A nanobody against a Pantoea cupin domain-containing protein

The nanobody covers a patch of β-strands and adjoining loops on a cupin domain-containing protein from Pantoea, a surface where acidic and basic side chains lie among aromatic and aliphatic ones.

Target sequence: MKPVLFTAQQQQDLSPWEPIASPLSEPCSMHRAAETEIAQYPGTSMGIWDCTPGIWRRGLMQREYCYFLSGHCFFTPDGGETLEIKAGDSIFFPQQTHGTWDVRETVRKAFFIMGDQPV

Starting nanobody: QVQLQESGGGLVQAGGSLRLSCAASGRTFRINTMGWFRQAPGKEREFVAAVKWKSGTTYNADSVKGRFTISRDNAKNTVSLQMNSLKPEDTAVYYCAAEVILYFTVESVNYWGQGTQVTVSS

In silico complex, binder last:
């Protein structure tokens, strides 16, 4: 297996902006992403994700590591305490994490979504 | 936008098989992930299986691993779910679903089908 490079130029090839699927506030947050899958590890990907201000519901099926490059937001896992996230912070999500995001300033995160197992 | 139409549900005896299909139409180039959720009476909608549209990478819930196989046909804009070794606990309404950015969860799915009933008798 070989390293997979995700270049800065590839990170600029972001999807169109789309509304968040489960908004709790108006105006609805918009989000977009640039994603590269790691074919040798099915279900594993890395990428860049942007989201504009708003409050919304999110579920994450897979384990995920995120590093926040910019912005300011809060995440409240269901049944848990609110976490404040600022530029330079990292967060790890266990699989099947559900919660509420409150984005105060447009965020950009680098993410690494971890697949279940290598083939 | 994107419209999803399921087919192939029905009644089957335990140990039997069914094949569900879902046809996508409209702006299908937006699809990132497509797949299936199910909802049994009195329970919350739960993930079953998904496929990344471009790569063909598949995901299965642990409860159906080895028994259910998801596949796609990009030429026909369809996904199919082959369900083998069916059990009474697989009885549910099965919903086709699509998302366009990231994450295949109930909260993150953008488009839903109307659902097709699968009933597995003892």
């Amino acid at each position: 297996m070989k390293p997979v490079l995700f270049t800065a130029q590839q990170q600029q090839d972001l999807s169109p902006w789309e509304p968040i699927a489960s908004p709790l506030s108006e105006p609805c947050s918009m989000h977009r992403a640039a994603e590269t899958e790691i074919a040798q590890y099915p279900g594993t990907s890395m990428g860049i994700w942007d989201c504009t201000p708003g409050i919304w519901r999110r579920g994450l099926m897979q384990r995920e590591y995120c590093y926040f490059l910019s912005g300011h937001c809060f995440f409240t896992p269901d049944g848990g305490e609110t976490l404040e996230i600022k530029a330079g912070d990292s967060i790890f999500f266990p699989q099947q994490t559900h919660g509420t995001w409150d984005v105060r300033e447009t965020v950009r995160k680098a993410f690494f979504i971890m697949g279940d197992q290598p083939v | 936008q994107v419209q999803l139409q399921e087919s192939g549900g029905g009644l089957v005896q335990a140990g039997g098989s069914l094949r569900l299909s879902c046809a996508a139409s409209g702006r299908t180039f937006r699809i990132n992930t497509m797949g299936w959720f199910r909802q049994a009476p009195g329970k919350e909608r739960e993930f079953v299986a998904a496929v990344k549209w471009k790569s063909g990478t598949t995901y299965n819930a642990d409860s159906v691993k080895g028994r259910f196989t998801i596949s796609r046909d990009n030429a026909k804009n369809t996904v199919s779910l082959q369900m083998n070794s069916l059990k009474p606990e697989d009885t549910a309404v099965y919903y086709c679903a699509a998302e366009v950015i990231l994450y295949f969860t109930v909260e993150s799915v953008n488009y839903w089908g109307q659902g097709t009933q699968v009933t597995v008798s003892s």

Numbering is sequential along each chain, with no antibody scheme. At the outset, the binder's CDR1 reaches target E18, CDR2 meets target E35 and E37, and CDR3 spreads across the strands bearing target W49, R58 and F111. Nothing here has been assayed: all structures and binding effects are model predictions.

1. Following N32→Y, the binder is predicted to hold the target less tightly than the starting design. This CDR1 asparagine only grazes target E35, whereas tyrosine lies against target E18 and hydrogen-bonds to it. The pose shifts, and despite some new packing, binder R30 loses its salt bridge to E18 and binder I101 loses contacts, probably a poor exchange. The starting design remains the current lead.

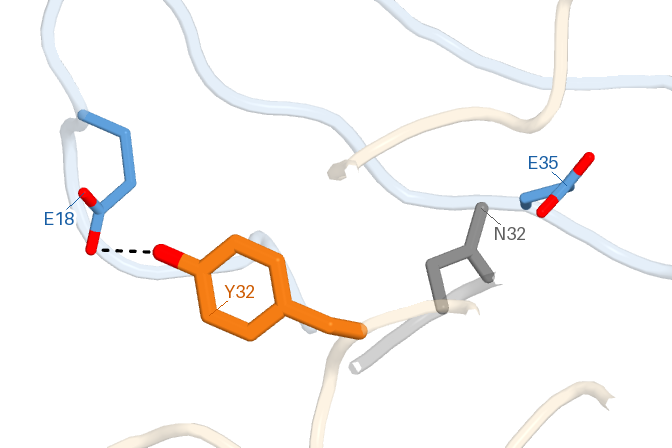
N32→Y beside target E18 and E35, with the old side chain gray, the new one orange and target residues blue. Here and below, any dashes link polar atoms that lie close in one sampled model; the description keeps to bonds found in a majority of the models.

2. Together, Y59→L, I101→V, T105→I and S108→A seem to hurt predicted binding. Valine keeps the contacts at binder position 101, but position 59 leaves target G43, and CDR3 positions 105 and 108 lose their hydrogen bonds to the target's G59 backbone and R58, respectively. The missing hydroxyls may matter, though no replacement is isolated.

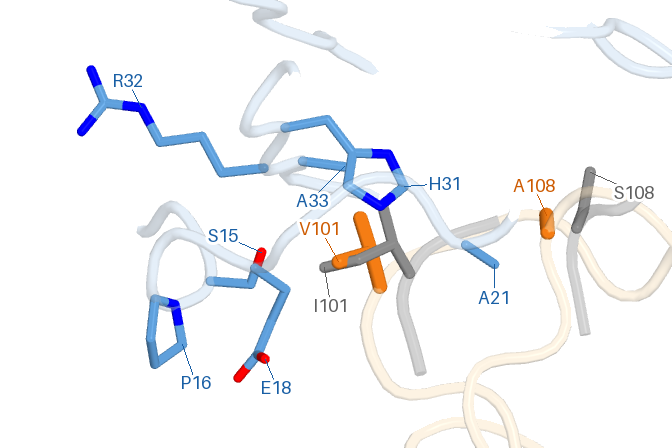
I101→V and S108→A near target E18, A21, H31 and R32.

3. The L102→Y mutant performs worse in the model than the current lead. In CDR3, leucine rests on target A33, E35, W49 and F111. Tyrosine gives up the first two and hydrogen-bonds to target E64 and K109. Those are already partners of binder Y103, so the two rings may compete.

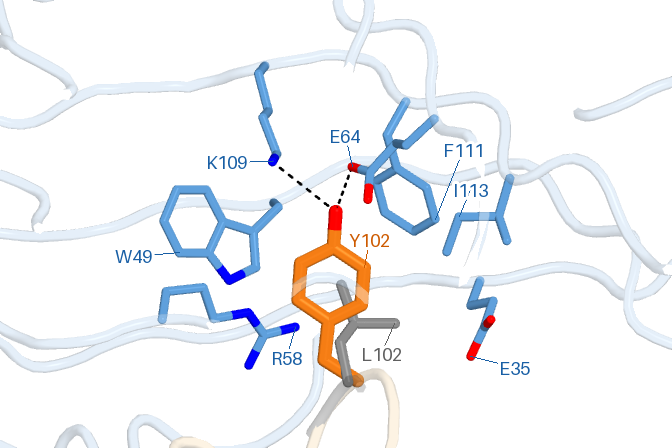
L102→Y among target W49, E64, K109 and F111.

4. With E107→Q, predicted binding stays about level, and the current lead stands. The neutral amide loses the salt bridge to target R57 and the hydrogen bond to target H98, while the backbone still bonds to target S22. The charge at this CDR3 position apparently adds little.

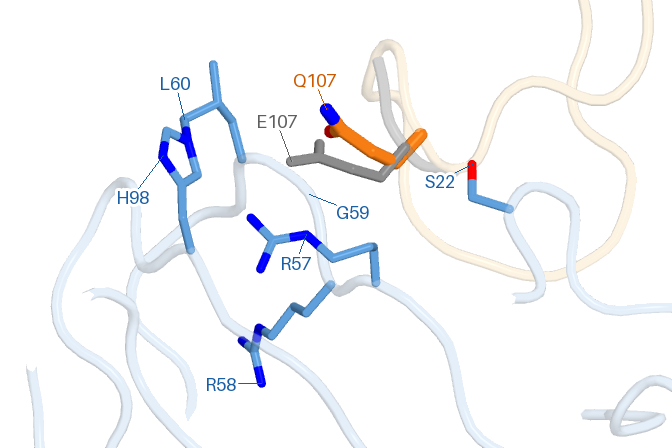
E107→Q with target S22, R57 and H98.

5. After Y103→L, the binder is expected to bind less tightly. Tyrosine nestles among target R58, L60 and I113 and hydrogen-bonds to target E64 and K109. Leucine, shorter and without a polar tip, merely brushes R58 and I113, which likely explains the loss.

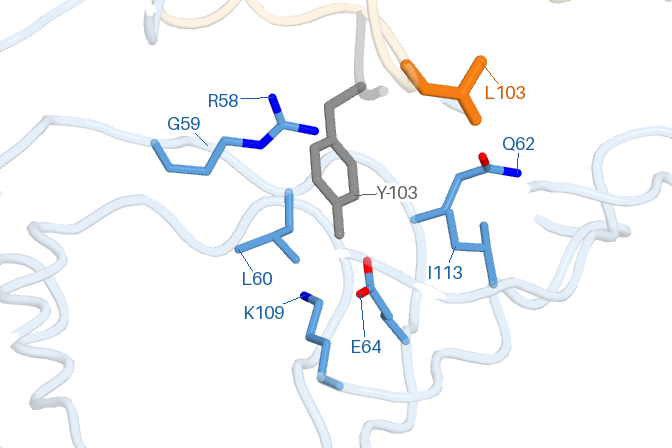
Y103→L among target R58, L60, E64, K109 and I113.

6. Combining K52→I, S55→N, Y103→W and S108→L seems to hurt badly in the model. No reliable pose emerges, so the new contacts are unknown. All four original side chains make polar contacts, reaching target E35, E37, R58, E64 and K109 between them, and disturbing CDR2 and CDR3 together may remove too many anchors.

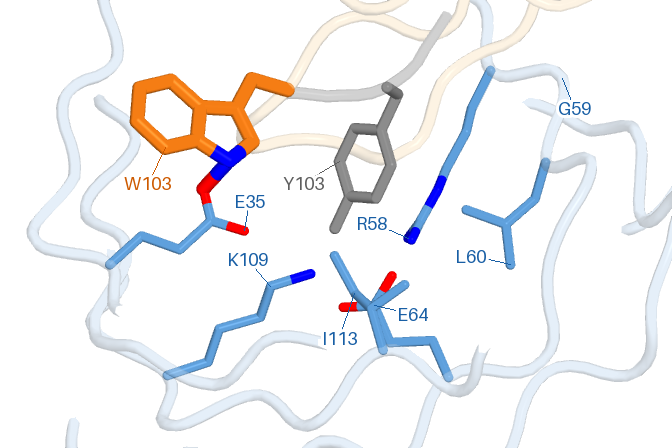
Y103→W with target R58, E64 and K109.

7. The V100→L mutant is predicted to outperform the current lead, and takes its place. Both side chains lean on target E18 from CDR3, while binder L102 loses touch with target A33. The longer leucine may fit more snugly, but the contacts do not explain the gain.

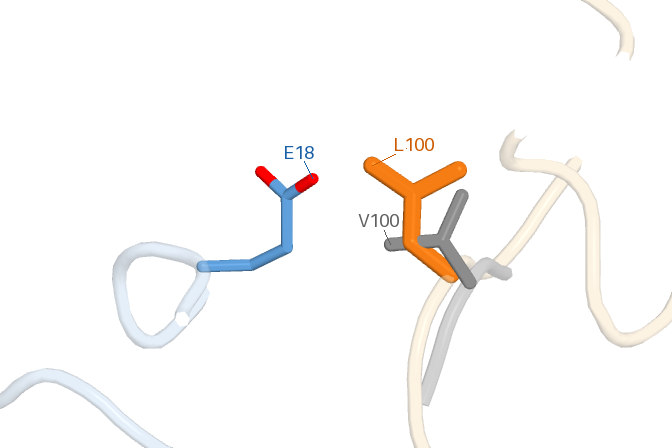
V100→L beside target E18.

8. With T105→R, computed binding drops sharply. The compact threonine sits against target G59 and M61, whereas the arginine mutant cannot be placed with confidence. A long cationic chain is probably hard to accommodate so close to the target backbone.

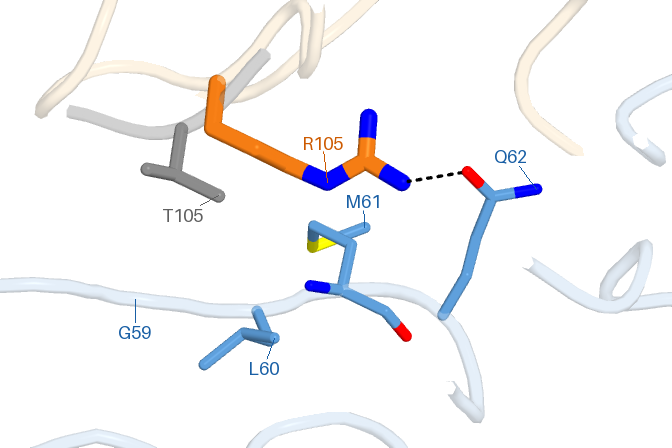
T105→R beside target G59, L60, M61 and Q62.

9. Following R30→K, I101→L, L102→I and E107→D, predicted binding is weaker. Lysine keeps the salt bridge to target E18, but binder position 101 trades target E18 for A33, and position 102 trades target I113 for E35. The shorter aspartate loses the hydrogen bond to target H98. Each replacement is conservative, yet small mismatches in shape may add up.

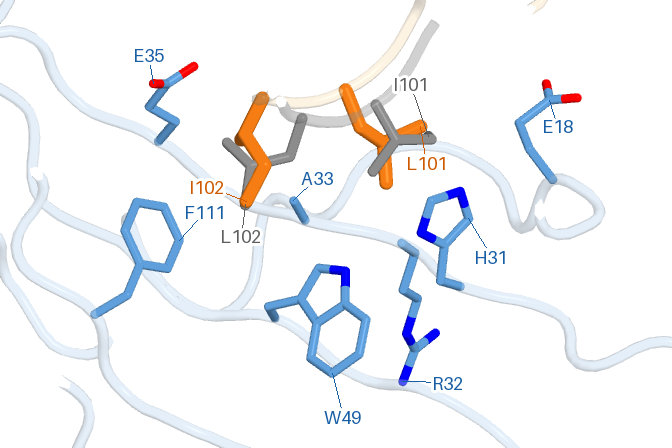
I101→L and L102→I with target E18, A33, E35 and W49.

10. The T33→M replacement seems to help predicted binding, and joins the current lead. Neither side chain at this CDR1 position touches the target steadily, so contacts offer no explanation. Methionine might support the binding loops from within the nanobody, but that is conjecture.

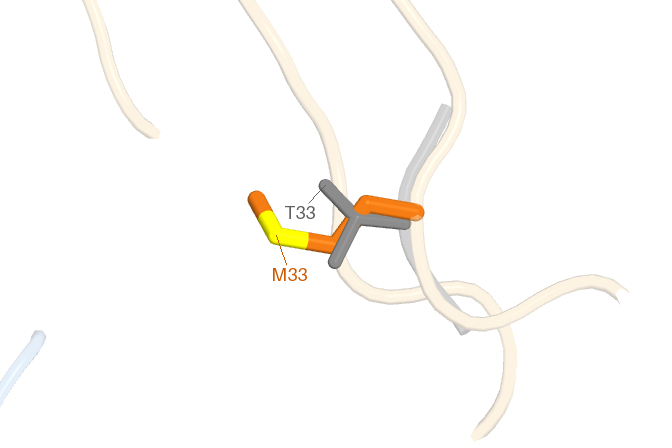
T33→M, with no target residue close enough to draw.

11. The mutant carrying N32→Y, I101→V, Y103→D and S108→M performs better in the model, and all four replacements go forward. Binder Y32 hydrogen-bonds to target E35, which asparagine only grazes, and binder V101 keeps the isoleucine's contacts. Binder D103 exchanges the tyrosine's hydrogen bonds for a salt bridge to target R58 and a bond to the target M61 backbone, despite lying near the like-charged target E64. Binder M108 lies across target W56 and R58, where serine just skims target A21. Elsewhere, binder K52 gains a salt bridge to target E37, and binder F104 meets M61. No single replacement can take the credit, and since N32→Y alone is unfavorable in the starting design, context probably matters.

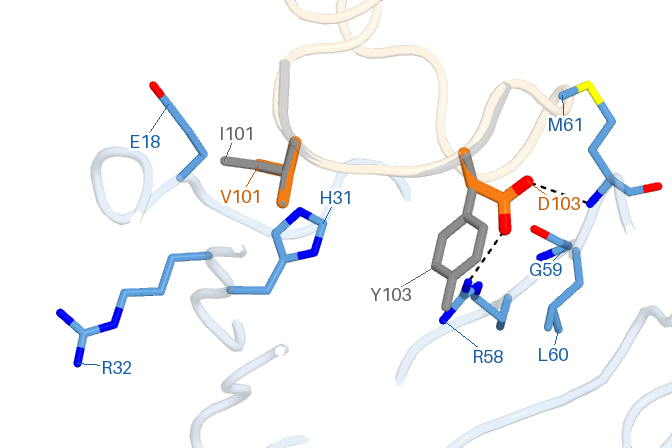
Y103→D and I101→V with target E18, H31, R58 and M61.

12. With M108→Y, predicted binding falls steeply, and the model finds no trustworthy pose. Flexible methionine can presumably mold itself to target W56 and R58 in a way that a broad, rigid ring cannot.

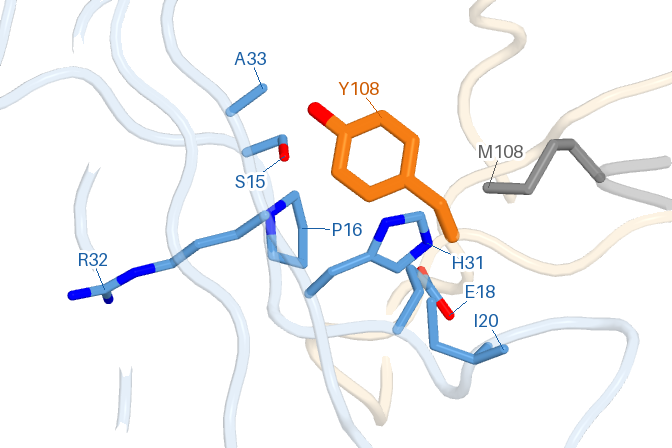
M108→Y, laid onto the earlier design's pose, near target E18, I20 and H31.

13. After T105→D, the binder is expected to hold on less tightly. Threonine hydrogen-bonds to the target G59 backbone and touches target L60 and M61. Aspartate gives these up for a bond to target H98, and binder D103 loses its bond to M61. A new bond from binder N110 to the target P19 backbone apparently fails to compensate.

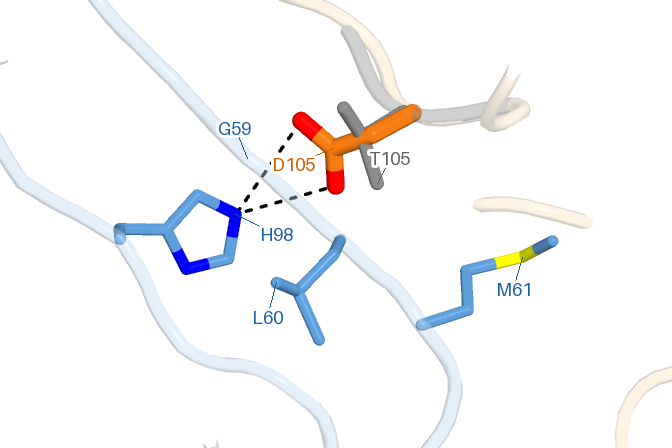
T105→D with target G59, L60, M61 and H98.

14. The K52→N replacement seems to hurt predicted binding severely. This CDR2 lysine bridges both target E35 and E37, and the mutant has no dependable pose. Asparagine is polar but short and neutral, so it probably cannot satisfy that acidic pair.

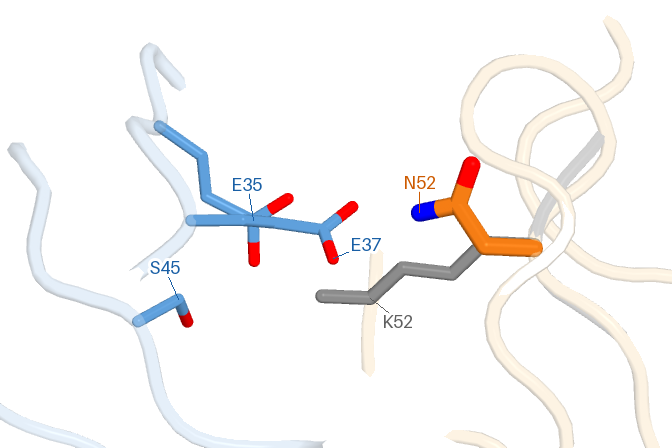
K52→N, laid onto the earlier design's pose, near target E35, E37 and S45.

15. The K52→A mutant performs far worse in the model than the current lead. Alanine can form neither salt bridge, and the pose is again uncertain. With two different neutral residues faring so poorly, lysine's charge and reach are the likely requirement.

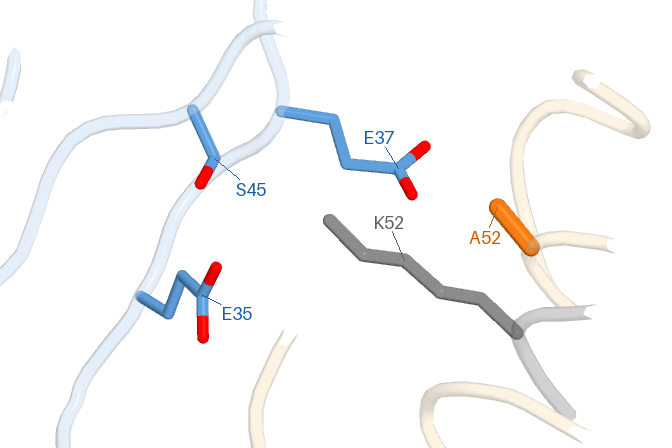
K52→A near target E35, E37 and S45.

16. With S55→R, Y59→K, V101→L and L102→Y, computed binding goes down. Binder R55 and K59 form salt bridges to target E37 and D116, respectively, but position 59 leaves target G43 and Q62, and position 101 leaves target E18. Binder Y102 again reaches target E64 and K109, as in its unfavorable single mutant. Blame cannot be apportioned, but extra salt bridges evidently guarantee nothing.

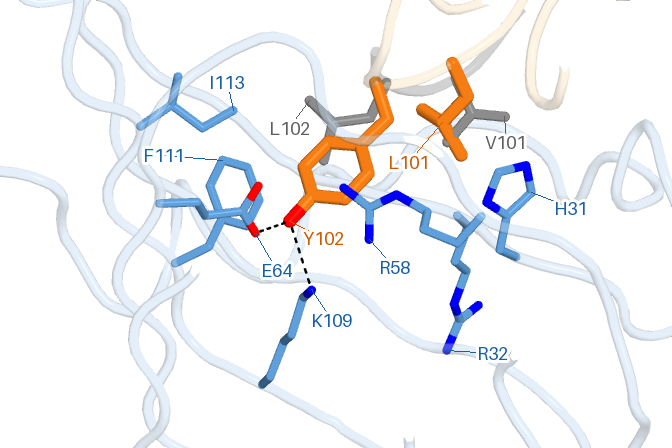
L102→Y and V101→L with target H31, R32, E64 and K109.

17. Following V101→A, the binder is predicted to bind more weakly. Valine fits against target E18, H31 and R32, whereas alanine scarcely reaches H31. Binder L102 also slips off target W49 and I113, suggesting that valine helps seat the neighboring stretch of CDR3.

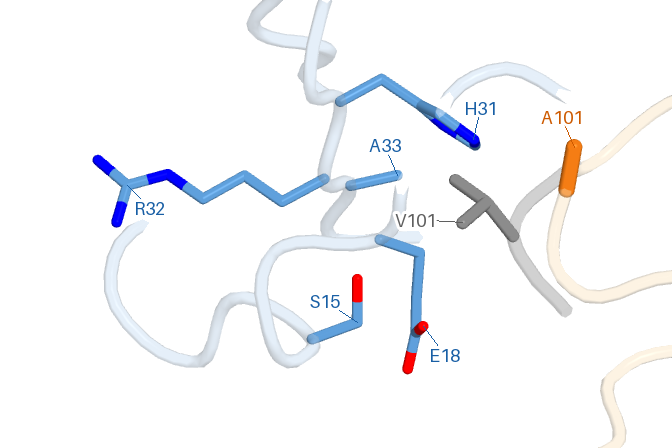
V101→A with target E18, H31 and R32.

18. With L102→E, predicted binding stays roughly put, and the current lead keeps its leucine. Glutamate trades packing against target F111 and I113 for hydrogen bonds to target H31 and W49 and a salt bridge to target R58. These polar gains may offset the packing lost here and at binder F104 and E107.

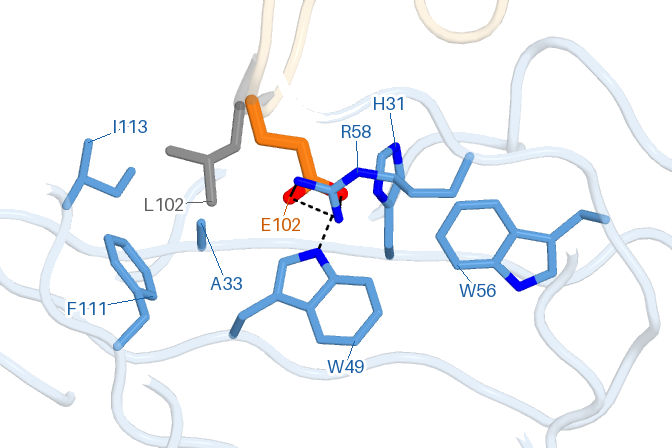
L102→E among target H31, W49, R58, F111 and I113.

The best design overall is mutant 11, which carries N32→Y, T33→M, V100→L, I101→V, Y103→D and S108→M. It is predicted to bind far better than the starting nanobody, with a confidently modelled interface.

Final nanobody: QVQLQESGGGLVQAGGSLRLSCAASGRTFRIYMMGWFRQAPGKEREFVAAVKWKSGTTYNADSVKGRFTISRDNAKNTVSLQMNSLKPEDTAVYYCAAELVLDFTVEMVNYWGQGTQVTVSS

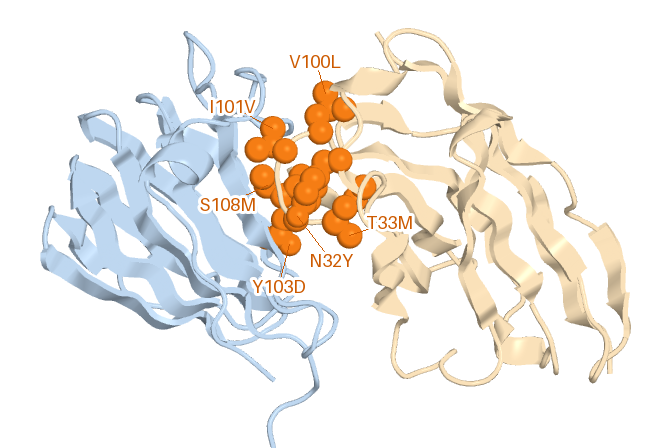
The final complex, with the target pale blue, the binder pale orange and side chains that differ from the start as orange spheres.

The predictions favor a binder that answers the target's acidic residues, most clearly with K52 between target E35 and E37. Binder Y32, S55 and T57 add hydrogen bonds to that pair, and binder R30 pairs with target E18. Methionine is preferred to threonine at binder position 33, despite making no steady contact.

In CDR3, they favor leucine at 100, a β-branched hydrophobic residue at 101 against target H31 and R32, and a small, neutral threonine at 105 beside target G59. Position 103 seems to need polar contacts, supplied by tyrosine at first and by aspartate in the company of binder Y32, V101 and the flexible M108. Position 102 accepts leucine or glutamate, and 107 can do without its charge. The changes to avoid in the binder are a short neutral residue at 52, alanine at 101, tyrosine at 102 or 108, leucine at 103, and either charge at 105.